Interviewer: The target is a DUF4296 domain-containing protein from Bacteroidota: MLKQLISISLIVVLSTACSFKKQTAEISPDSVFTEDSMKLLLIDFYLTEASLRQLERSGKDVSLHSVHYYDLMLEKYNCDTSKITRSYQYWSRQPEKLQQLTNQALDSLIIMETILQDKK

The starting binder is a nanobody: QVQLVETGGGLVQPGGSLKLSCAASGSIGRVLFEGWYRQAPGKQRELVATMVFRGLTDSEDSVKGRFTISRDNAKNTVYLQMNSLKPEDTAVYYCNALYVSRGVQDYWGQGTQVTVSS

Co-folded model of the target and the binder:
Amino acid sequence: MLKQLISISLIVVLSTACSFKKQTAEISPDSVFTEDSMKLLLIDFYLTEASLRQLERSGKDVSLHSVHYYDLMLEKYNCDTSKITRSYQYWSRQPEKLQQLTNQALDSLIIMETILQDKK
Amino acid sequence: QVQLVETGGGLVQPGGSLKLSCAASGSIGRVLFEGWYRQAPGKQRELVATMVFRGLTDSEDSVKGRFTISRDNAKNTVYLQMNSLKPEDTAVYYCNALYVSRGVQDYWGQGTQVTVSS
Repeated sequence: MLKQLISISLIVVLSTACSFKKQTAEISPDSVFTEDSMKLLLIDFYLTEASLRQLERSGKDVSLHSVHYYDLMLEKYNCDTSKITRSYQYWSRQPEKLQQLTNQALDSLIIMETILQDKK
Repeated sequence: QVQLVETGGGLVQPGGSLKLSCAASGSIGRVLFEGWYRQAPGKQRELVATMVFRGLTDSEDSVKGRFTISRDNAKNTVYLQMNSLKPEDTAVYYCNALYVSRGVQDYWGQGTQVTVSS
């Protein structure tokens, strides 16, 4: 009699087999750079690439300087390469917005270049 | 216009290796992102390996330690070294590149088949 009651109370079956593990390619907006931060990152990217190109023209070792400059960029934004990759994947699904951000970043740099050329 | 051309796919036995190449033709802008994606039949295209800023690399967990992305700057060519291949790596592999000059230039290759089978 007592054994039958104990057997009934132990029937807790985890039958959540219908709950498939959702393989989501969805990227949370909270896990990527905001529009404003993405624009600032693009400006810093353009400036870093310009500096590396100048070093290359001077015959210097771009590989060592590249690692250093991009490590400083990761520290500035308190991020890793995964956040940059996720942000690219996220914003590439909104190509008009991404194009707007890159154009705004380039326009800022063109204005700065024009000012520097006028001082020569 | 830039074109991305993948080469190096083929049939290989489990445990084998392949090296994929993605050559960019034409005048590219500044390289923001380069990546390898794969798509198995009936599955969504998934990211495999990435290179950001011409040198900062990452690989997805499913291929970490087996696949390595690299770049030859002089040839504007991106590689995917695939080691210890498994049947579940069978897919069409695509390279993707984001170049930035005036605006965004997002390019995809047409894909190369990798088949891992006895």

Where do they meet?

Designer: On a mostly helical surface, where the target's Phe45, Tyr46, Tyr70, Ile84 and Tyr88 offer nonpolar contact and its Glu49 and Asp107 form salt bridges with the binder. Numbering is sequential along each chain, with no antibody scheme. Every structure and binding effect here is computed rather than measured.

Interviewer: What does V52Y do in the binder's CDR2 loop?

Designer: It is predicted to be deleterious. Valine rests against the target's Ile84, whereas the tyrosine design cannot be placed reliably. The ring may be too large, though that is only an inference. Val52 stays.

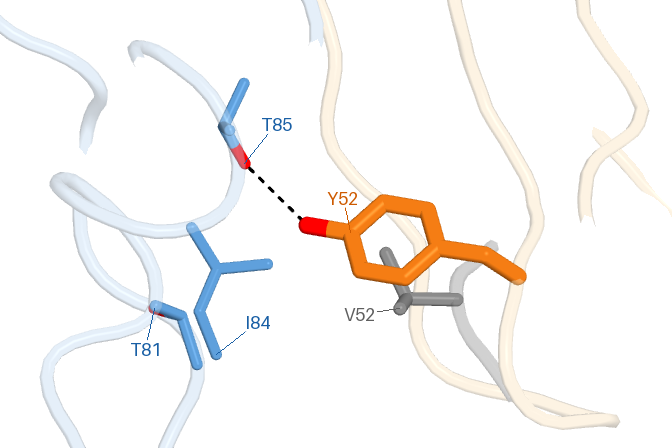
V52Y near target Thr81, Ile84 and Thr85, with the old side chain gray, the new one orange and target residues blue. The close-ups each come from a single predicted structure, whose polar contacts are dashed; the text counts only contacts that most of the models share.

Interviewer: And V31S+R102W, in CDR1 and CDR3?

Designer: The pair is predicted to be neutral and is not kept. Either residue at 31 only grazes the target's Phe45. Tryptophan gives up the salt bridge to target Asp107 and finds no lasting partner, so that bridge may be dispensable.

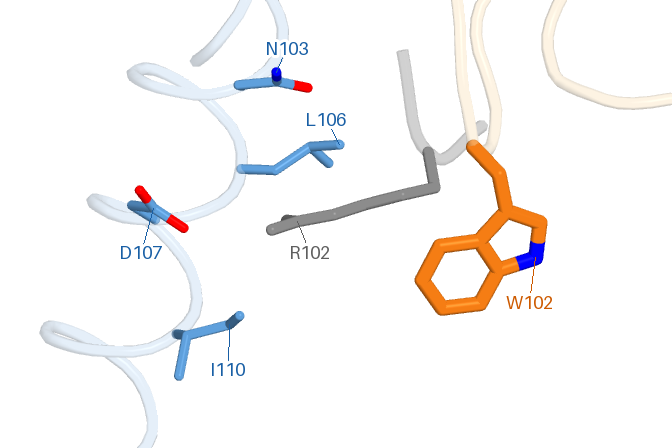
R102W with target Asn103, Leu106, Asp107 and Ile110.

Interviewer: What about G103N in CDR3?

Designer: This design is predicted to bind more tightly. Glycine only skims the surface, while asparagine lies against the target's Gln99, and the backbone of binder Val104 gains a hydrogen bond to that same residue. The loop probably sits more securely. This becomes the working design.

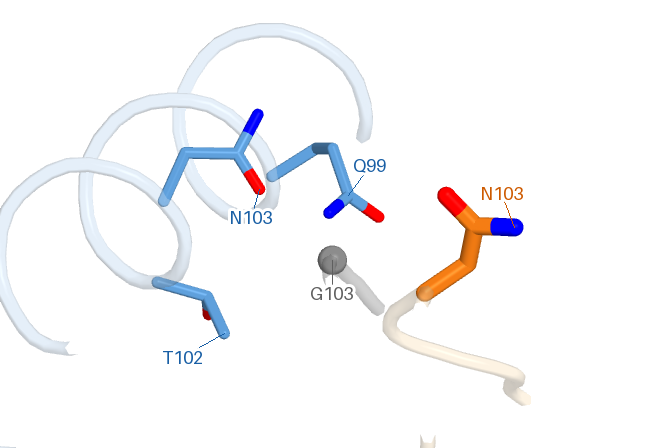
G103N with target Gln99, Thr102 and Asn103.

Interviewer: How does R30P+L56Y fare, in CDR1 and CDR2?

Designer: It is computed to be favorable, and both changes carry forward. Proline retains arginine's contacts with target Phe45, Tyr46 and Glu49 while removing a positive charge near target Arg53. Tyrosine preserves leucine's contacts with target Tyr70, Leu74 and Thr81, adding hydrogen bonds to the Asp71 side chain and the backbone of Val67 and Asp71. Either change could account for the gain.

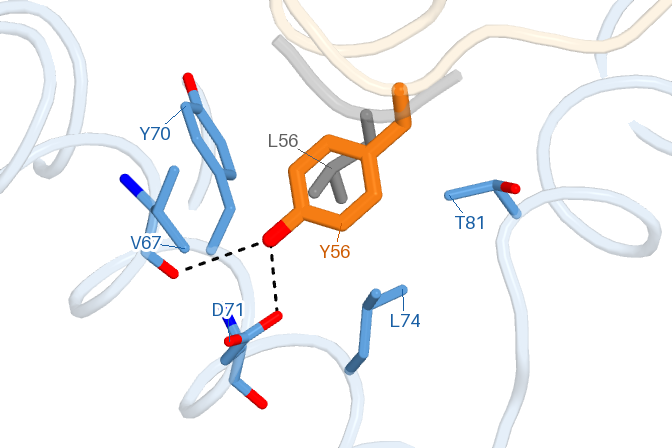
L56Y with target Val67, Tyr70, Asp71, Leu74 and Thr81.

Interviewer: What happens with T50F in CDR2?

Designer: Expect a weaker binder, so Thr50 remains. Threonine only brushes the target's Thr85, and phenylalanine reaches both Thr85 and Gln89. However, binder Tyr56 loses contact with target Val67 and Tyr70, suggesting that the added bulk unsettles interactions elsewhere.

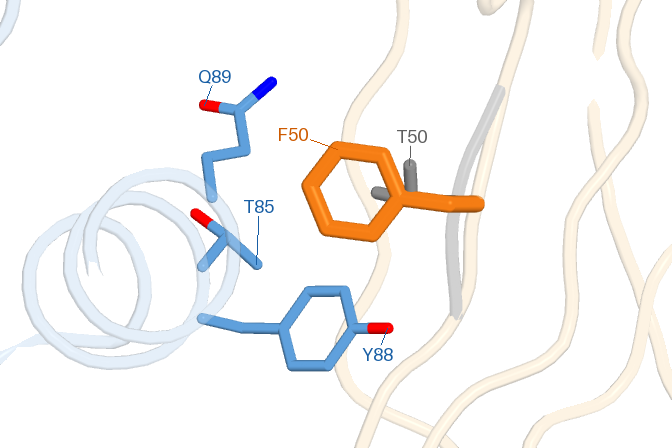
T50F with target Thr85, Tyr88 and Gln89, the old binder overlaid on the new pose.

Interviewer: And N103L, back in CDR3?

Designer: That is computed to be unfavorable. In this comparison both side chains make only glancing contact with the target's Gln99, which explains little. Farther away, binder Asn96 and Asp106 lose hydrogen bonds to target Tyr88, a possible cause. The working design keeps asparagine.

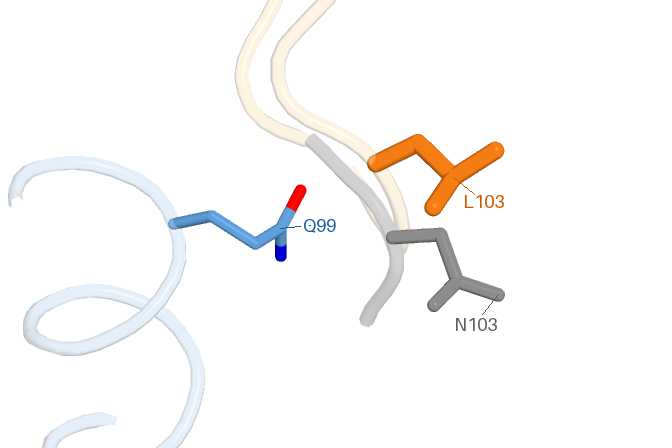
N103L with target Gln99.

Interviewer: What does L98Q do in the same loop?

Designer: It is predicted to be neutral. Glutamine largely loses leucine's contact with target Tyr88, and the binder shifts, bringing its Leu32 onto Tyr88 and its Asn73 to target Val62 and Ser63. Gains and losses may cancel. Leu98 is retained.

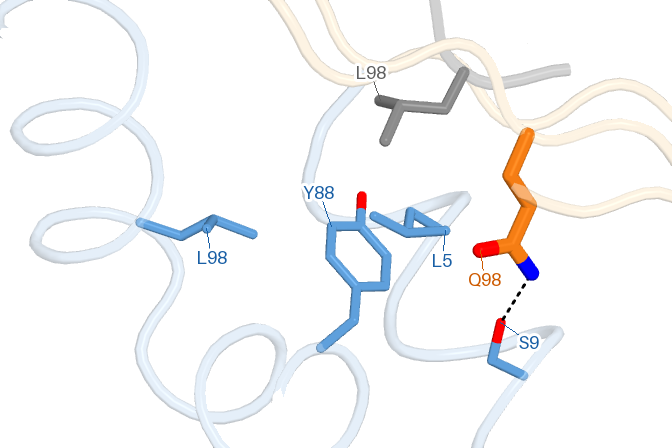
L98Q with target Leu5, Ser9, Tyr88 and Leu98.

Interviewer: How about Y56V+R102L?

Designer: It is predicted to bind far more weakly and is dropped. Valine reaches only the target's Thr81, losing tyrosine's hydrogen bonds and its contact with Tyr70 and Leu74. Leucine trades arginine's contacts with target Leu106 and Asp107 for a backbone hydrogen bond to Gln99. Since replacing Arg102 is tolerated in V31S+R102W, position 56 is the likelier cause, though neither change is isolated.

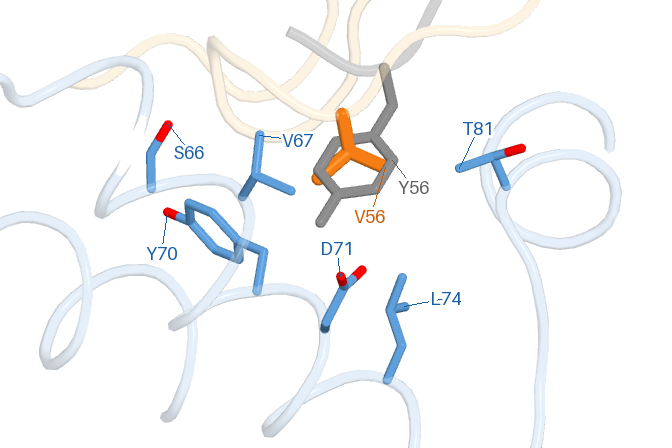
Y56V with target Ser66, Val67, Tyr70, Asp71, Leu74 and Thr81.

Interviewer: What comes of L32F in CDR1?

Designer: The change is predicted to be beneficial. Leucine meets only the target's Phe45, whereas phenylalanine also reaches Met38, Leu41, Leu42 and Ile84. The larger ring appears to fill a hydrophobic hollow that leucine leaves partly empty. Phe32 joins the working design.

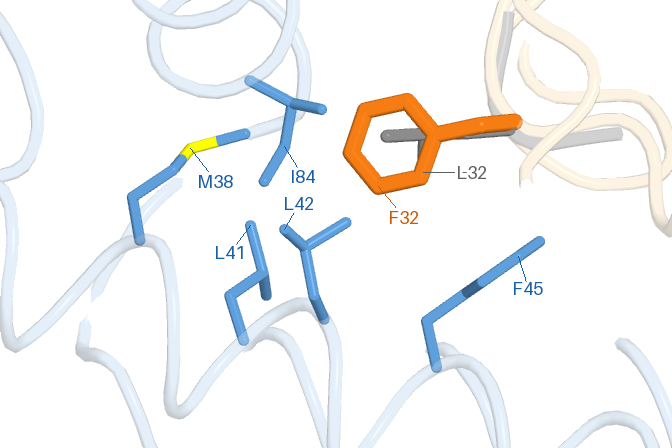
L32F with target Met38, Leu41, Leu42, Phe45 and Ile84.

Interviewer: And P30R+V52I?

Designer: Together they are computed to be unfavorable, and neither is kept. Arginine again puts positive charge near target Arg53, and binder Arg54 loses its salt bridge to target Glu49. Isoleucine touches target Thr81 and Ile84 just as valine does. Repulsion is a plausible explanation, but extra bulk at 52 could contribute.

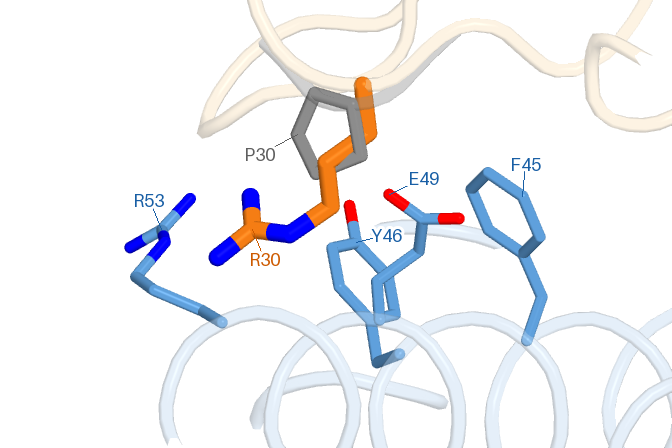
P30R with target Phe45, Tyr46, Glu49 and Arg53.

Interviewer: What about F33R+Y56P, in CDR1 and CDR2?

Designer: This is expected to be a much weaker binder. Arginine keeps phenylalanine's contact with target Thr85 but loses Tyr88. Proline still meets target Tyr70 and Leu74, yet makes none of tyrosine's hydrogen bonds. Both losses may matter, and both aromatic residues stay.

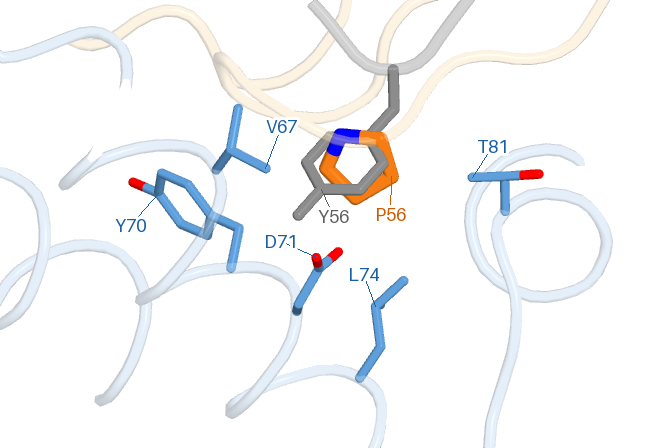
Y56P with target Val67, Tyr70, Asp71, Leu74 and Thr81.

Interviewer: How does V100F fare in CDR3?

Designer: It is predicted to be neutral. Like valine, the ring contacts target Leu42, Phe45 and Tyr46, and it extends to Thr102 and Leu106. A backbone hydrogen bond to Tyr46 disappears, perhaps offsetting the added packing. Val100 remains.

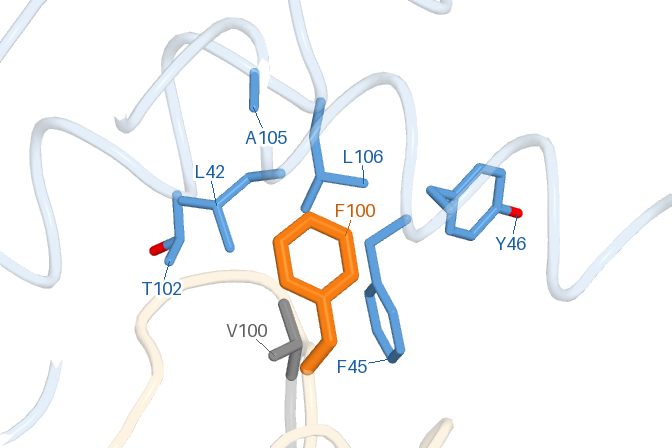
V100F with target Leu42, Phe45, Tyr46, Thr102, Ala105 and Leu106.

Interviewer: And D106N, also in CDR3?

Designer: The design is predicted to bind more weakly, so Asp106 stays. Asparagine keeps the contact with target Tyr88 and even adds a hydrogen bond, so local contacts do not explain the result. Elsewhere, binder Pro30 parts from target Tyr46, and binder Arg54 from target Leu52 and Tyr70.

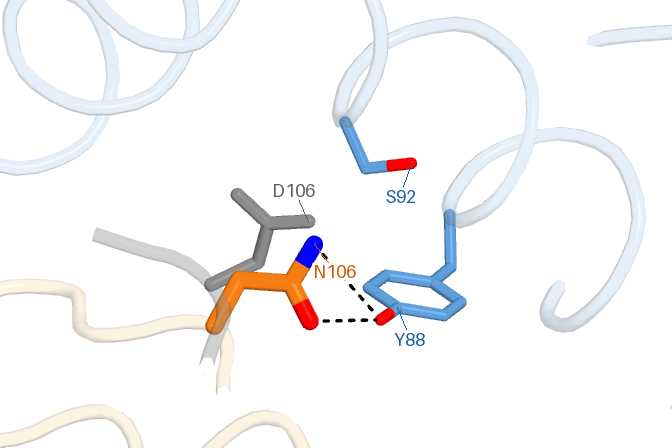
D106N with target Tyr88 and Ser92.

Interviewer: What does R54G+V100F do?

Designer: The pair is predicted to be deleterious and is set aside. Glycine in CDR2 removes arginine's salt bridge to target Glu49 and its contact with Leu52 and Tyr70. Phenylalanine meets target Leu42, Phe45 and Thr102 but loses Tyr46. Because V100F alone is neutral, losing Arg54 is the probable cause.

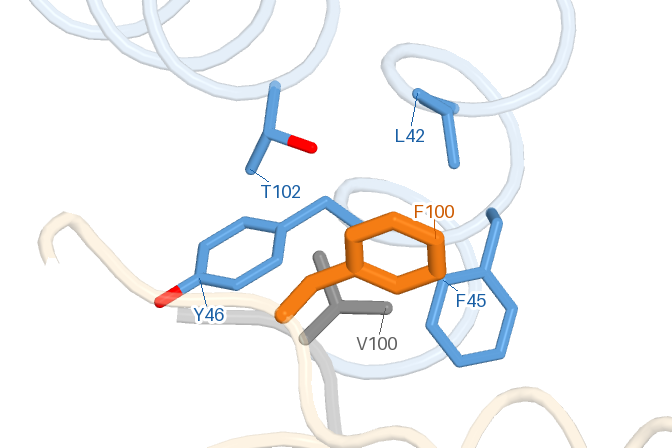
V100F with target Leu42, Phe45, Tyr46 and Thr102.

Interviewer: How about G55V+V104T, in CDR2 and CDR3?

Designer: This is expected to be a stronger binder, and both changes are kept. Val55 lightly brushes target Ser66 and Tyr70, where glycine has no consistent partner. Thr104 retains the backbone hydrogen bond to target Gln99 and contact with Thr102, but sheds valine's packing against target Leu98 and Gln99. These contacts neither explain the gain nor single out one change.

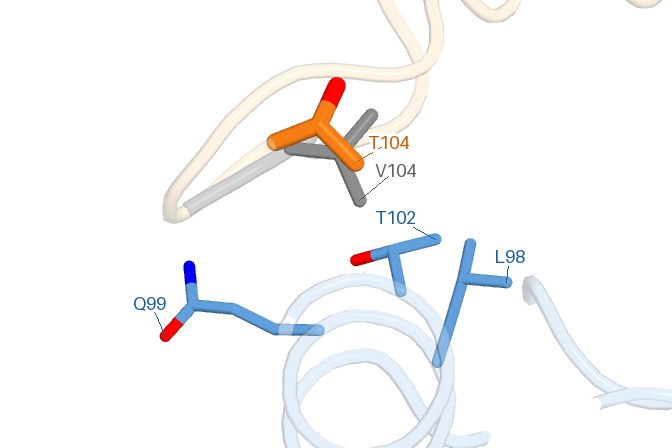
V104T with target Leu98, Gln99 and Thr102.

Interviewer: And D106M?

Designer: It is predicted to be neutral and is not adopted. Methionine lies against target Tyr88 and Ser92 as aspartate does, while the binder's framework Tyr37 loses its hydrogen bond to target Gln89. Negative charge therefore seems unnecessary at 106, despite the asparagine result.

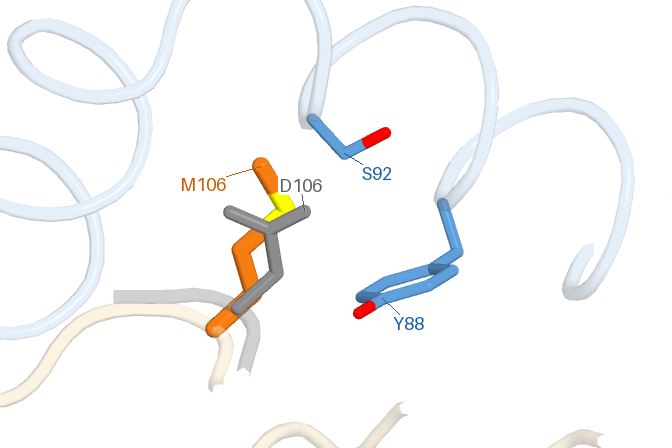
D106M with target Tyr88 and Ser92.

Interviewer: Which design comes out best overall?

Designer: The one carrying R30P+L32F+G55V+L56Y+G103N+V104T. It is predicted to bind far more tightly than the start, with a confidently modelled interface: QVQLVETGGGLVQPGGSLKLSCAASGSIGPVFFEGWYRQAPGKQRELVATMVFRVYTDSEDSVKGRFTISRDNAKNTVYLQMNSLKPEDTAVYYCNALYVSRNTQDYWGQGTQVTVSS

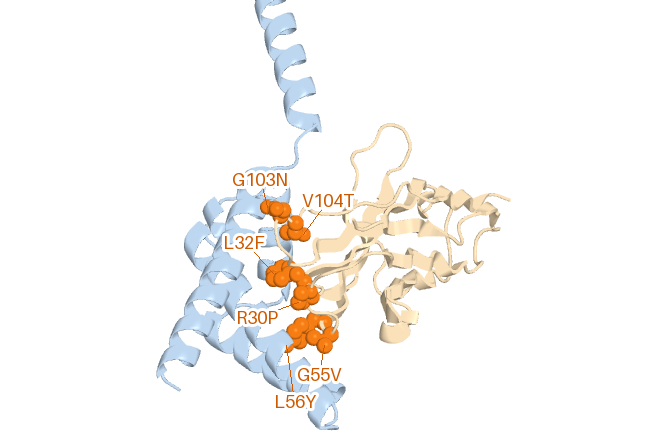
The final complex, with the target pale blue, the binder pale orange and side chains that differ from the start as orange spheres.

Interviewer: So what does this target want from a binder?

Designer: The predictions favor aromatic side chains matched to particular patches. Binder Phe32 fills the hydrophobic surface around target Leu41 and Phe45, while binder Tyr56 combines packing against target Tyr70 and Leu74 with hydrogen bonding to Asp71, although its evidence comes from paired changes. The binder's Phe33 and Phe53 extend this nonpolar face.

Around it, they favor arginine at binder position 54 facing target Glu49, uncharged proline at 30 near target Arg53, and polar asparagine at 103 by target Gln99 and Asn103. Val55 and Thr104 are supported only as a pair, and binder positions 98, 100 and 102 appear more tolerant.

They disfavor bulky rings at binder positions 50 and 52, leucine at 103 and asparagine at 106, and probably also positive charge at 30, glycine at 54 and small nonpolar residues at 56. Added contact seems most useful when it leaves the existing hydrogen bonds and salt bridges intact.